Client: The target is a bacteriocin immunity protein from Liquorilactobacillus, possibly a single domain of it: MKWYSGGKERGDEAIKIIEELLVELKSNVDNEPLENILLSYKNEIMSKSYSIPLLFNRMNLEISKTIRNHGIKLSDVESKKLKELMNLSNIRYGY

The starting binder is: GDEEMEKEVREFAKAFGLDEDEVVAQFRVFKKGHPDVTAKDVKRELDQLKKTGDKELAPAFFKNLASSAENLKELIKAVQ

Consultant: All structures and shifts in binding here are computed, and no measurement confirms them.

Client: What does T52I+F61Y do to the binder?

Consultant: It is predicted to bind more tightly and becomes the current lead. Y61 keeps phenylalanine's contacts with target N57 and R58 and adds a hydrogen bond to the backbone of target L54, plausibly through its hydroxyl. I52 grazes target R58 and E62, where threonine had no steady contact. Either change could contribute.

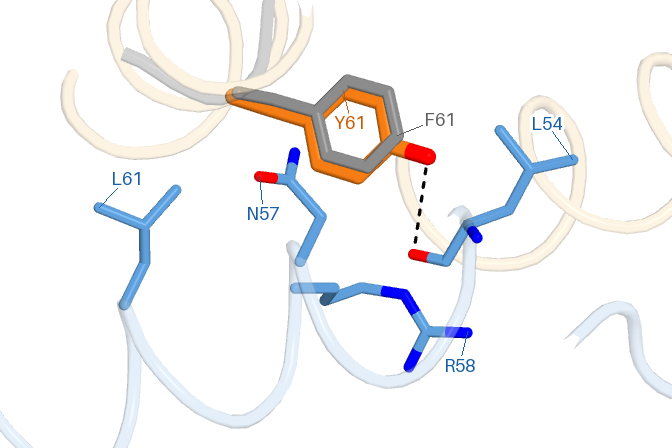
F61Y is shown by target L54, N57, R58 and L61, with the old side chain gray, the new orange and the target blue. Dashes in these pictures mark polar contacts in a single prediction; the discussion ignores those that don't recur across predictions.

Client: Building on that, what about P35R+Y61R+Q80M?

Consultant: Predicted binding is much weaker, with no reliable placement on the target. Binder P35 and Q80 had little or no contact, so losing the Y61 ring is the main suspect. Arginine there could also be repelled by target R58.

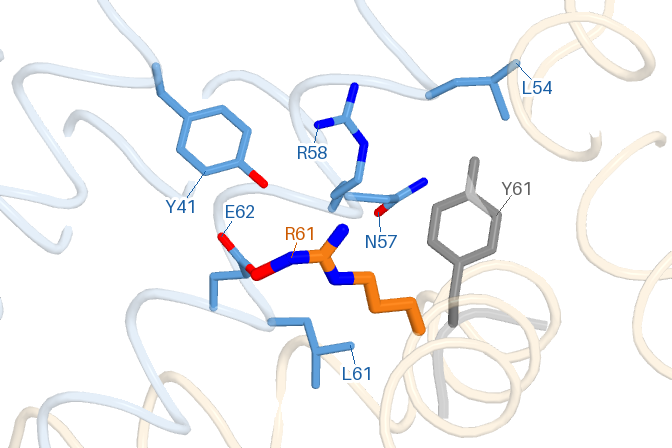
Y61R is shown near target L54, N57, R58 and L61.

Client: And Q48N+E56D+L57Y?

Consultant: This version is predicted to bind more weakly. N48 still meets target R58, but the shorter D56 loses the salt bridge to target K65. Y57 gains contacts, including a hydrogen bond to the target's R58 backbone, while binder Y61 loses its bond to target L54. The gains apparently fail to cover the losses.

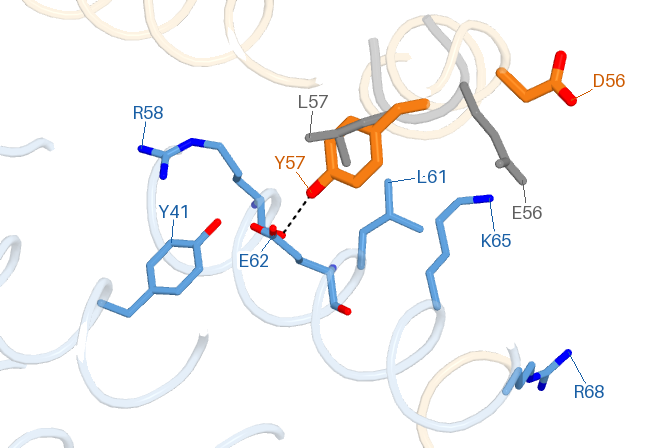
L57Y and E56D are shown by target R58, L61, E62 and K65.

Client: How does F30A+D54Y+L65I fare?

Consultant: It is expected to bind far more weakly, and its position is uncertain. Binder F30 covered target P53 and L54, binder L65 touched target L54 and N57, and binder D54 paired with target K65. Disturbing a hydrophobic patch and a salt bridge together may be too much.

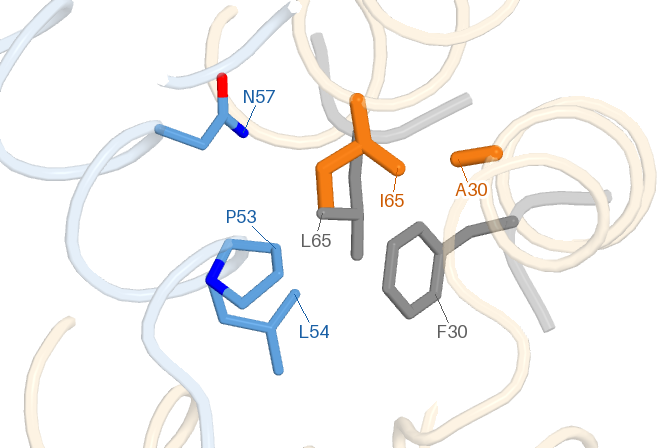
L65I and F30A are shown by target P53, L54 and N57.

Client: What happens with V42T+A60M+N64A?

Consultant: Predicted binding is about the same, so the current lead stays. T42 skims target L54 as valine did, and M60 meets target L61 as alanine did. A64 gives up a hydrogen bond to target N57, which seems dispensable, although new contacts elsewhere may compensate.

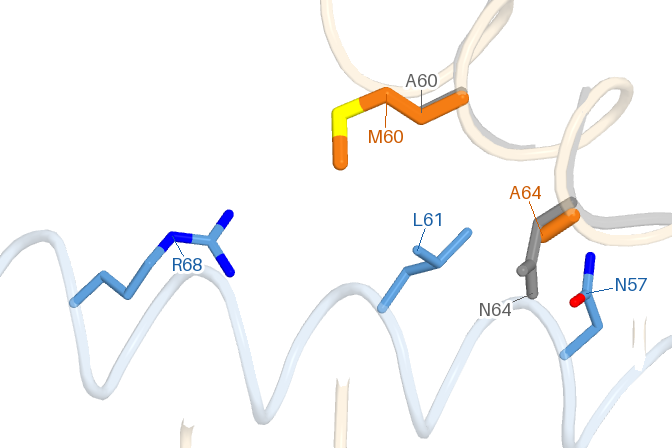
N64A and A60M are shown near target N57 and L61.

Client: What about E45I+L49V+I76R?

Consultant: The design is predicted to bind much more weakly, with no dependable pose. I45 cannot make glutamate's salt bridge to target R58, which binder L49 also touched. R76 puts a positive charge where isoleucine lay against target K83 and M86. Any of these could hurt.

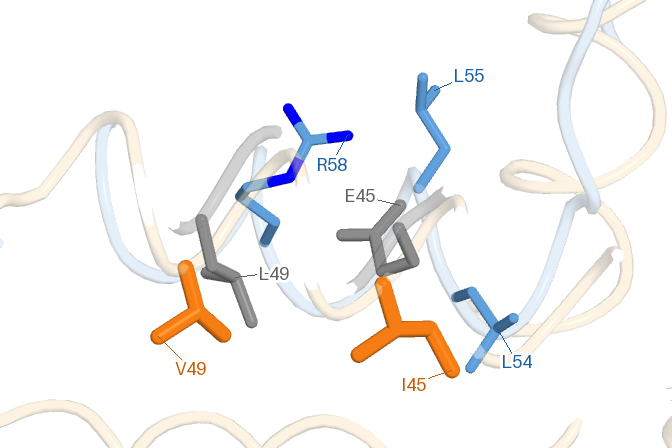
E45I and L49V are overlaid on the earlier pose by target L54, L55 and R58.

Client: And E56Q+I76V?

Consultant: Binding is predicted to be essentially unchanged, and neither change is kept. V76 retains the contacts with target K83 and M86, so a smaller hydrophobic residue seems sufficient. Q56 loses the salt bridge to target K65, suggesting that this loss alone does not explain the earlier E56D step.

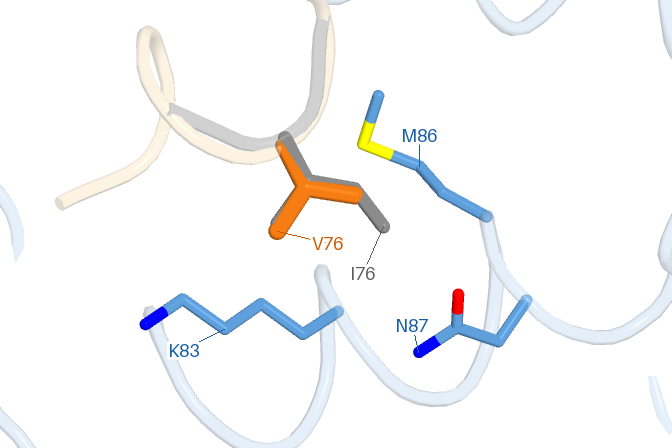
I76V is shown by target K83, M86 and N87.

Client: What does P35A+L49F give?

Consultant: Weaker predicted binding. Binder position 35 has no steady contact either way. F49 meets target R58 as leucine did, but binder Q48 loses touch with that arginine. The ring may crowd the site, or removing proline may loosen the binder's loop.

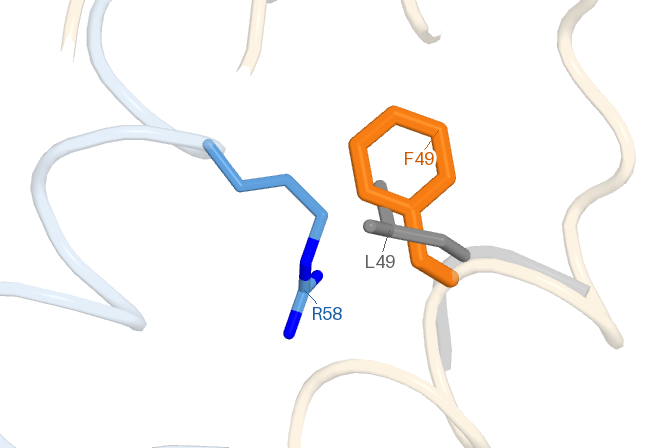
L49F is shown beside target R58.

Client: How about G33F+R44H+L72I?

Consultant: This one is predicted to bind more tightly and takes over as the current lead. Binder R44 rested against target S49, whereas H44 hydrogen-bonds to target E44 and lies against target Y50, a good setting for a polar ring. F33, like glycine, makes no steady contact, and I72 only brushes the target's M86 to N90 stretch, where leucine sat more firmly. H44 is an appealing explanation, but this step does not isolate it.

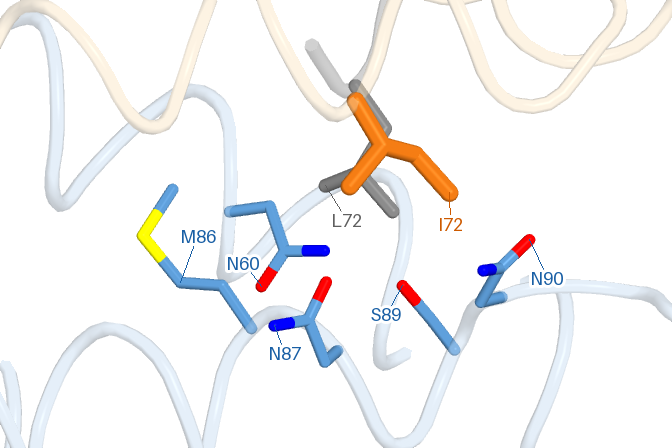
L72I is shown by target M86, N87, S89 and N90.

Client: From there, what does H34F+S67L+L75Q do?

Consultant: It is expected to bind far more weakly, and the binder shifts. F34 keeps histidine's contact with target P53 and adds target I91, while position 67 stays out of contact. Binder L75 nestled against target N60, L61 and S64, but Q75 merely grazes target I91. Polar glutamine probably fills that site poorly.

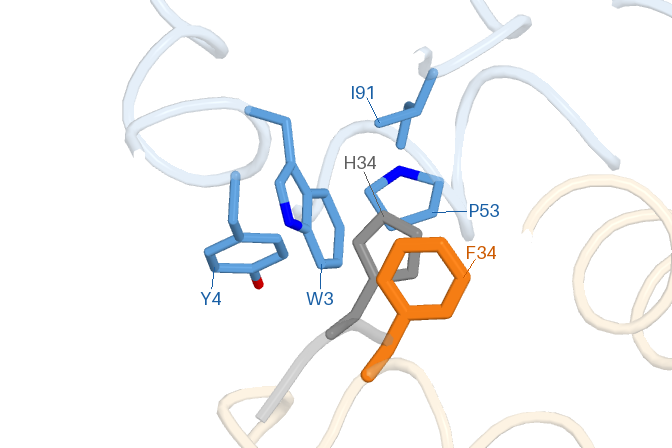
H34F is shown near target W3, Y4, P53 and I91.

Client: And E8I+L75Q?

Consultant: Predicted binding is weaker. Q75 touches target L61 and makes a backbone hydrogen bond with target S64, but loses leucine's snug fit against N60 and S64. Binder position 8 has no steady contact before or after, so losing leucine is the likelier cause.

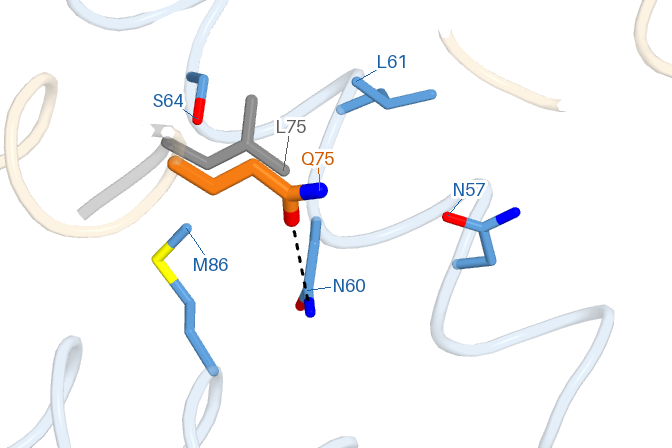
L75Q is shown by target N60, L61 and S64.

Client: What about H44M+L75I?

Consultant: The pair is predicted to bind more weakly, in a shifted pose. M44 touches target S49 and Y50 but loses the hydrogen bond to target E44. I75 leaves leucine's site for target R92. Shape may matter here as well as hydrophobicity, though the two changes cannot be separated.

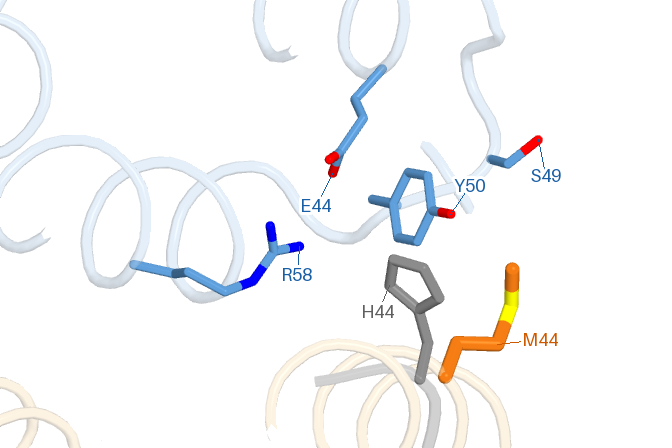
H44M is shown by target E44, S49 and Y50.

Client: How does H44V+I52E+Y61I come out?

Consultant: Much weaker binding is predicted, without a trustworthy pose. Valine and isoleucine cannot supply the side-chain hydrogen bonds that binder H44 and Y61 made to target E44 and L54. E52 also puts an acid where isoleucine touched target R58 and the acidic E62. All are plausible costs.

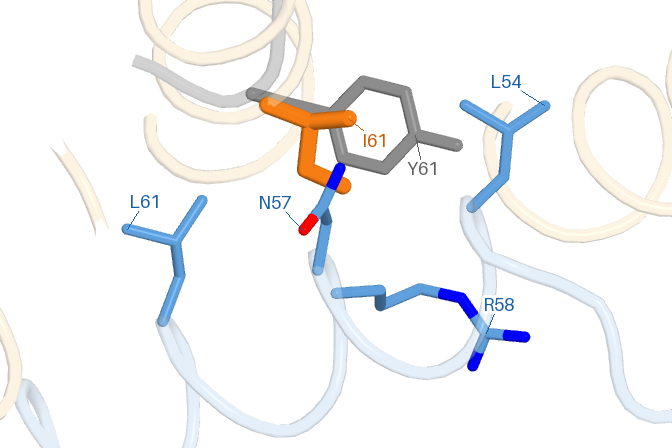
Y61I is shown by target L54, N57, R58 and L61.

Client: And E45I+D54S+L65F?

Consultant: It is predicted to bind far more weakly, and no placement is convincing. The binder gives up the acids that paired with target R58 and K65, and F65 adds bulk where leucine met target L54 and N57. Both E45I steps fare badly, which hints that the glutamate matters despite lying near target E44.

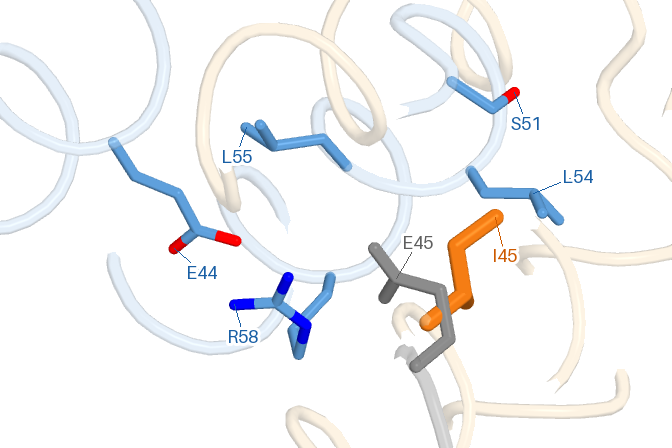
E45I is overlaid on the earlier pose near target E44, L54 and R58.

Client: What does H34F+L75Q do without S67L?

Consultant: Predicted binding is again much weaker, with a shifted pose, so the drop does not require S67L. F34 touches target P53 and I91, while Q75 leaves leucine's site and skims target I91 and R92. Since E8I+L75Q costs less, H34F probably adds to the damage.

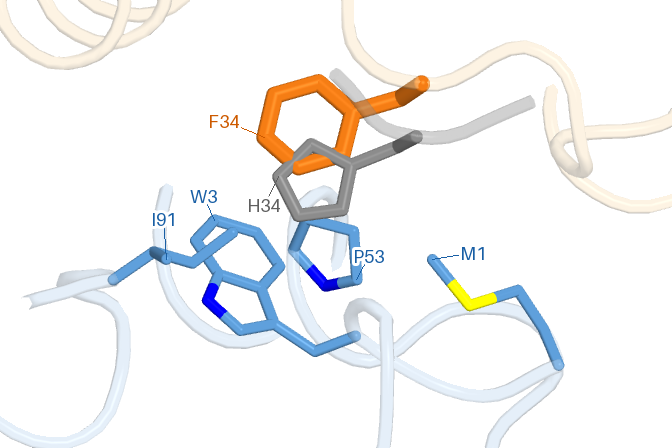
H34F is shown near target M1, W3, P53 and I91.

Client: What about I52V+D54E+A60L?

Consultant: This is expected to bind much more weakly. V52 loses target R58 and only brushes target E62 and K65. E54 keeps aspartate's charge but loses its salt bridge to target K65, so reach seems to matter. L60 still meets target L61, and the earlier neutral step with methionine there makes bulk a less likely cause.

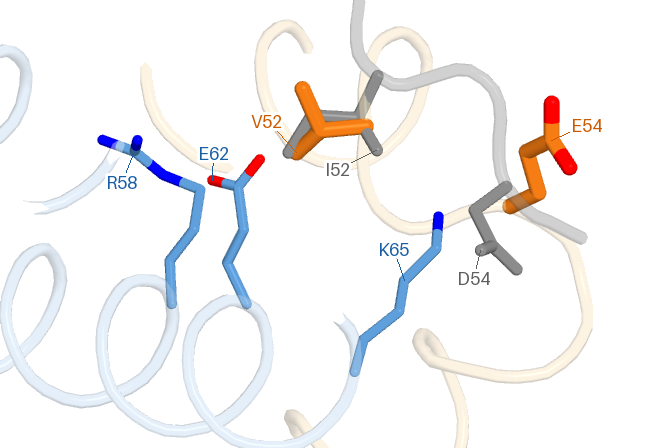
I52V and D54E are shown by target R58, E62 and K65.

Client: And V37S+A60W+L75Y?

Consultant: It is predicted to bind far more weakly, and the pose moves. S37 only grazes target S51 and L54, where valine sat against L54. W60 keeps contact with target L61, but Y75 has no steady partner, perhaps because it is too large for leucine's site.

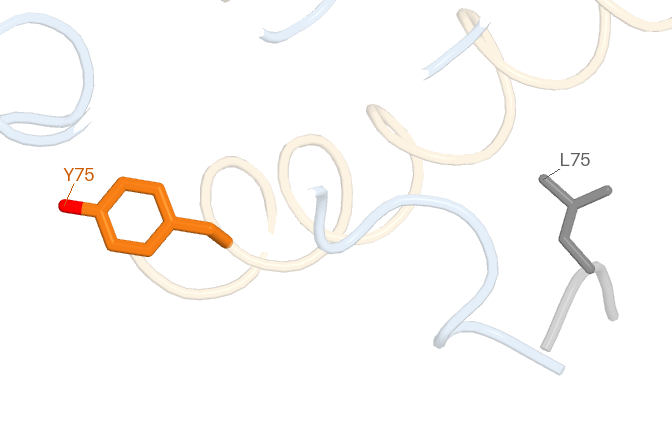
L75Y is shown with the designs overlaid and no target residue close enough to draw.

Client: Which design is best overall?

Consultant: The one carrying G33F+R44H+T52I+F61Y+L72I, which is predicted to bind much more tightly than the start, with a confidently modelled interface: GDEEMEKEVREFAKAFGLDEDEVVAQFRVFKKFHPDVTAKDVKHELDQLKKIGDKELAPAYFKNLASSAENIKELIKAVQ

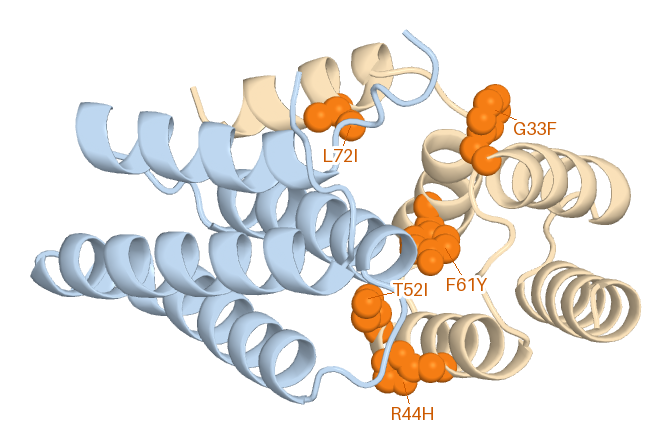
The final complex shows the target in pale blue, the binder in pale orange and the changed side chains as orange spheres.

Client: So what does this target want from a binder?

Consultant: The predictions favor hydrophobic cover for target P53 and L54, supplied by binder F30, V37 and L65, with H34 alongside. They favor tyrosine at binder 61, lying against target N57, R58 and L61 and bonding to the L54 backbone, and leucine at binder 75, against target N60, L61 and S64. Around these, they favor acids at binder 45 and 54 for target R58 and K65, histidine at 44 for target E44 and Y50, isoleucine at 52, and a modest hydrophobic residue at 76 for target M86. Binder positions 56 and 64 look more forgiving.

They argue against replacing binder L75, losing the ring at 61, removing E45, altering D54 or putting phenylalanine at 34. Because every step combines changes, each single-position preference remains an inference.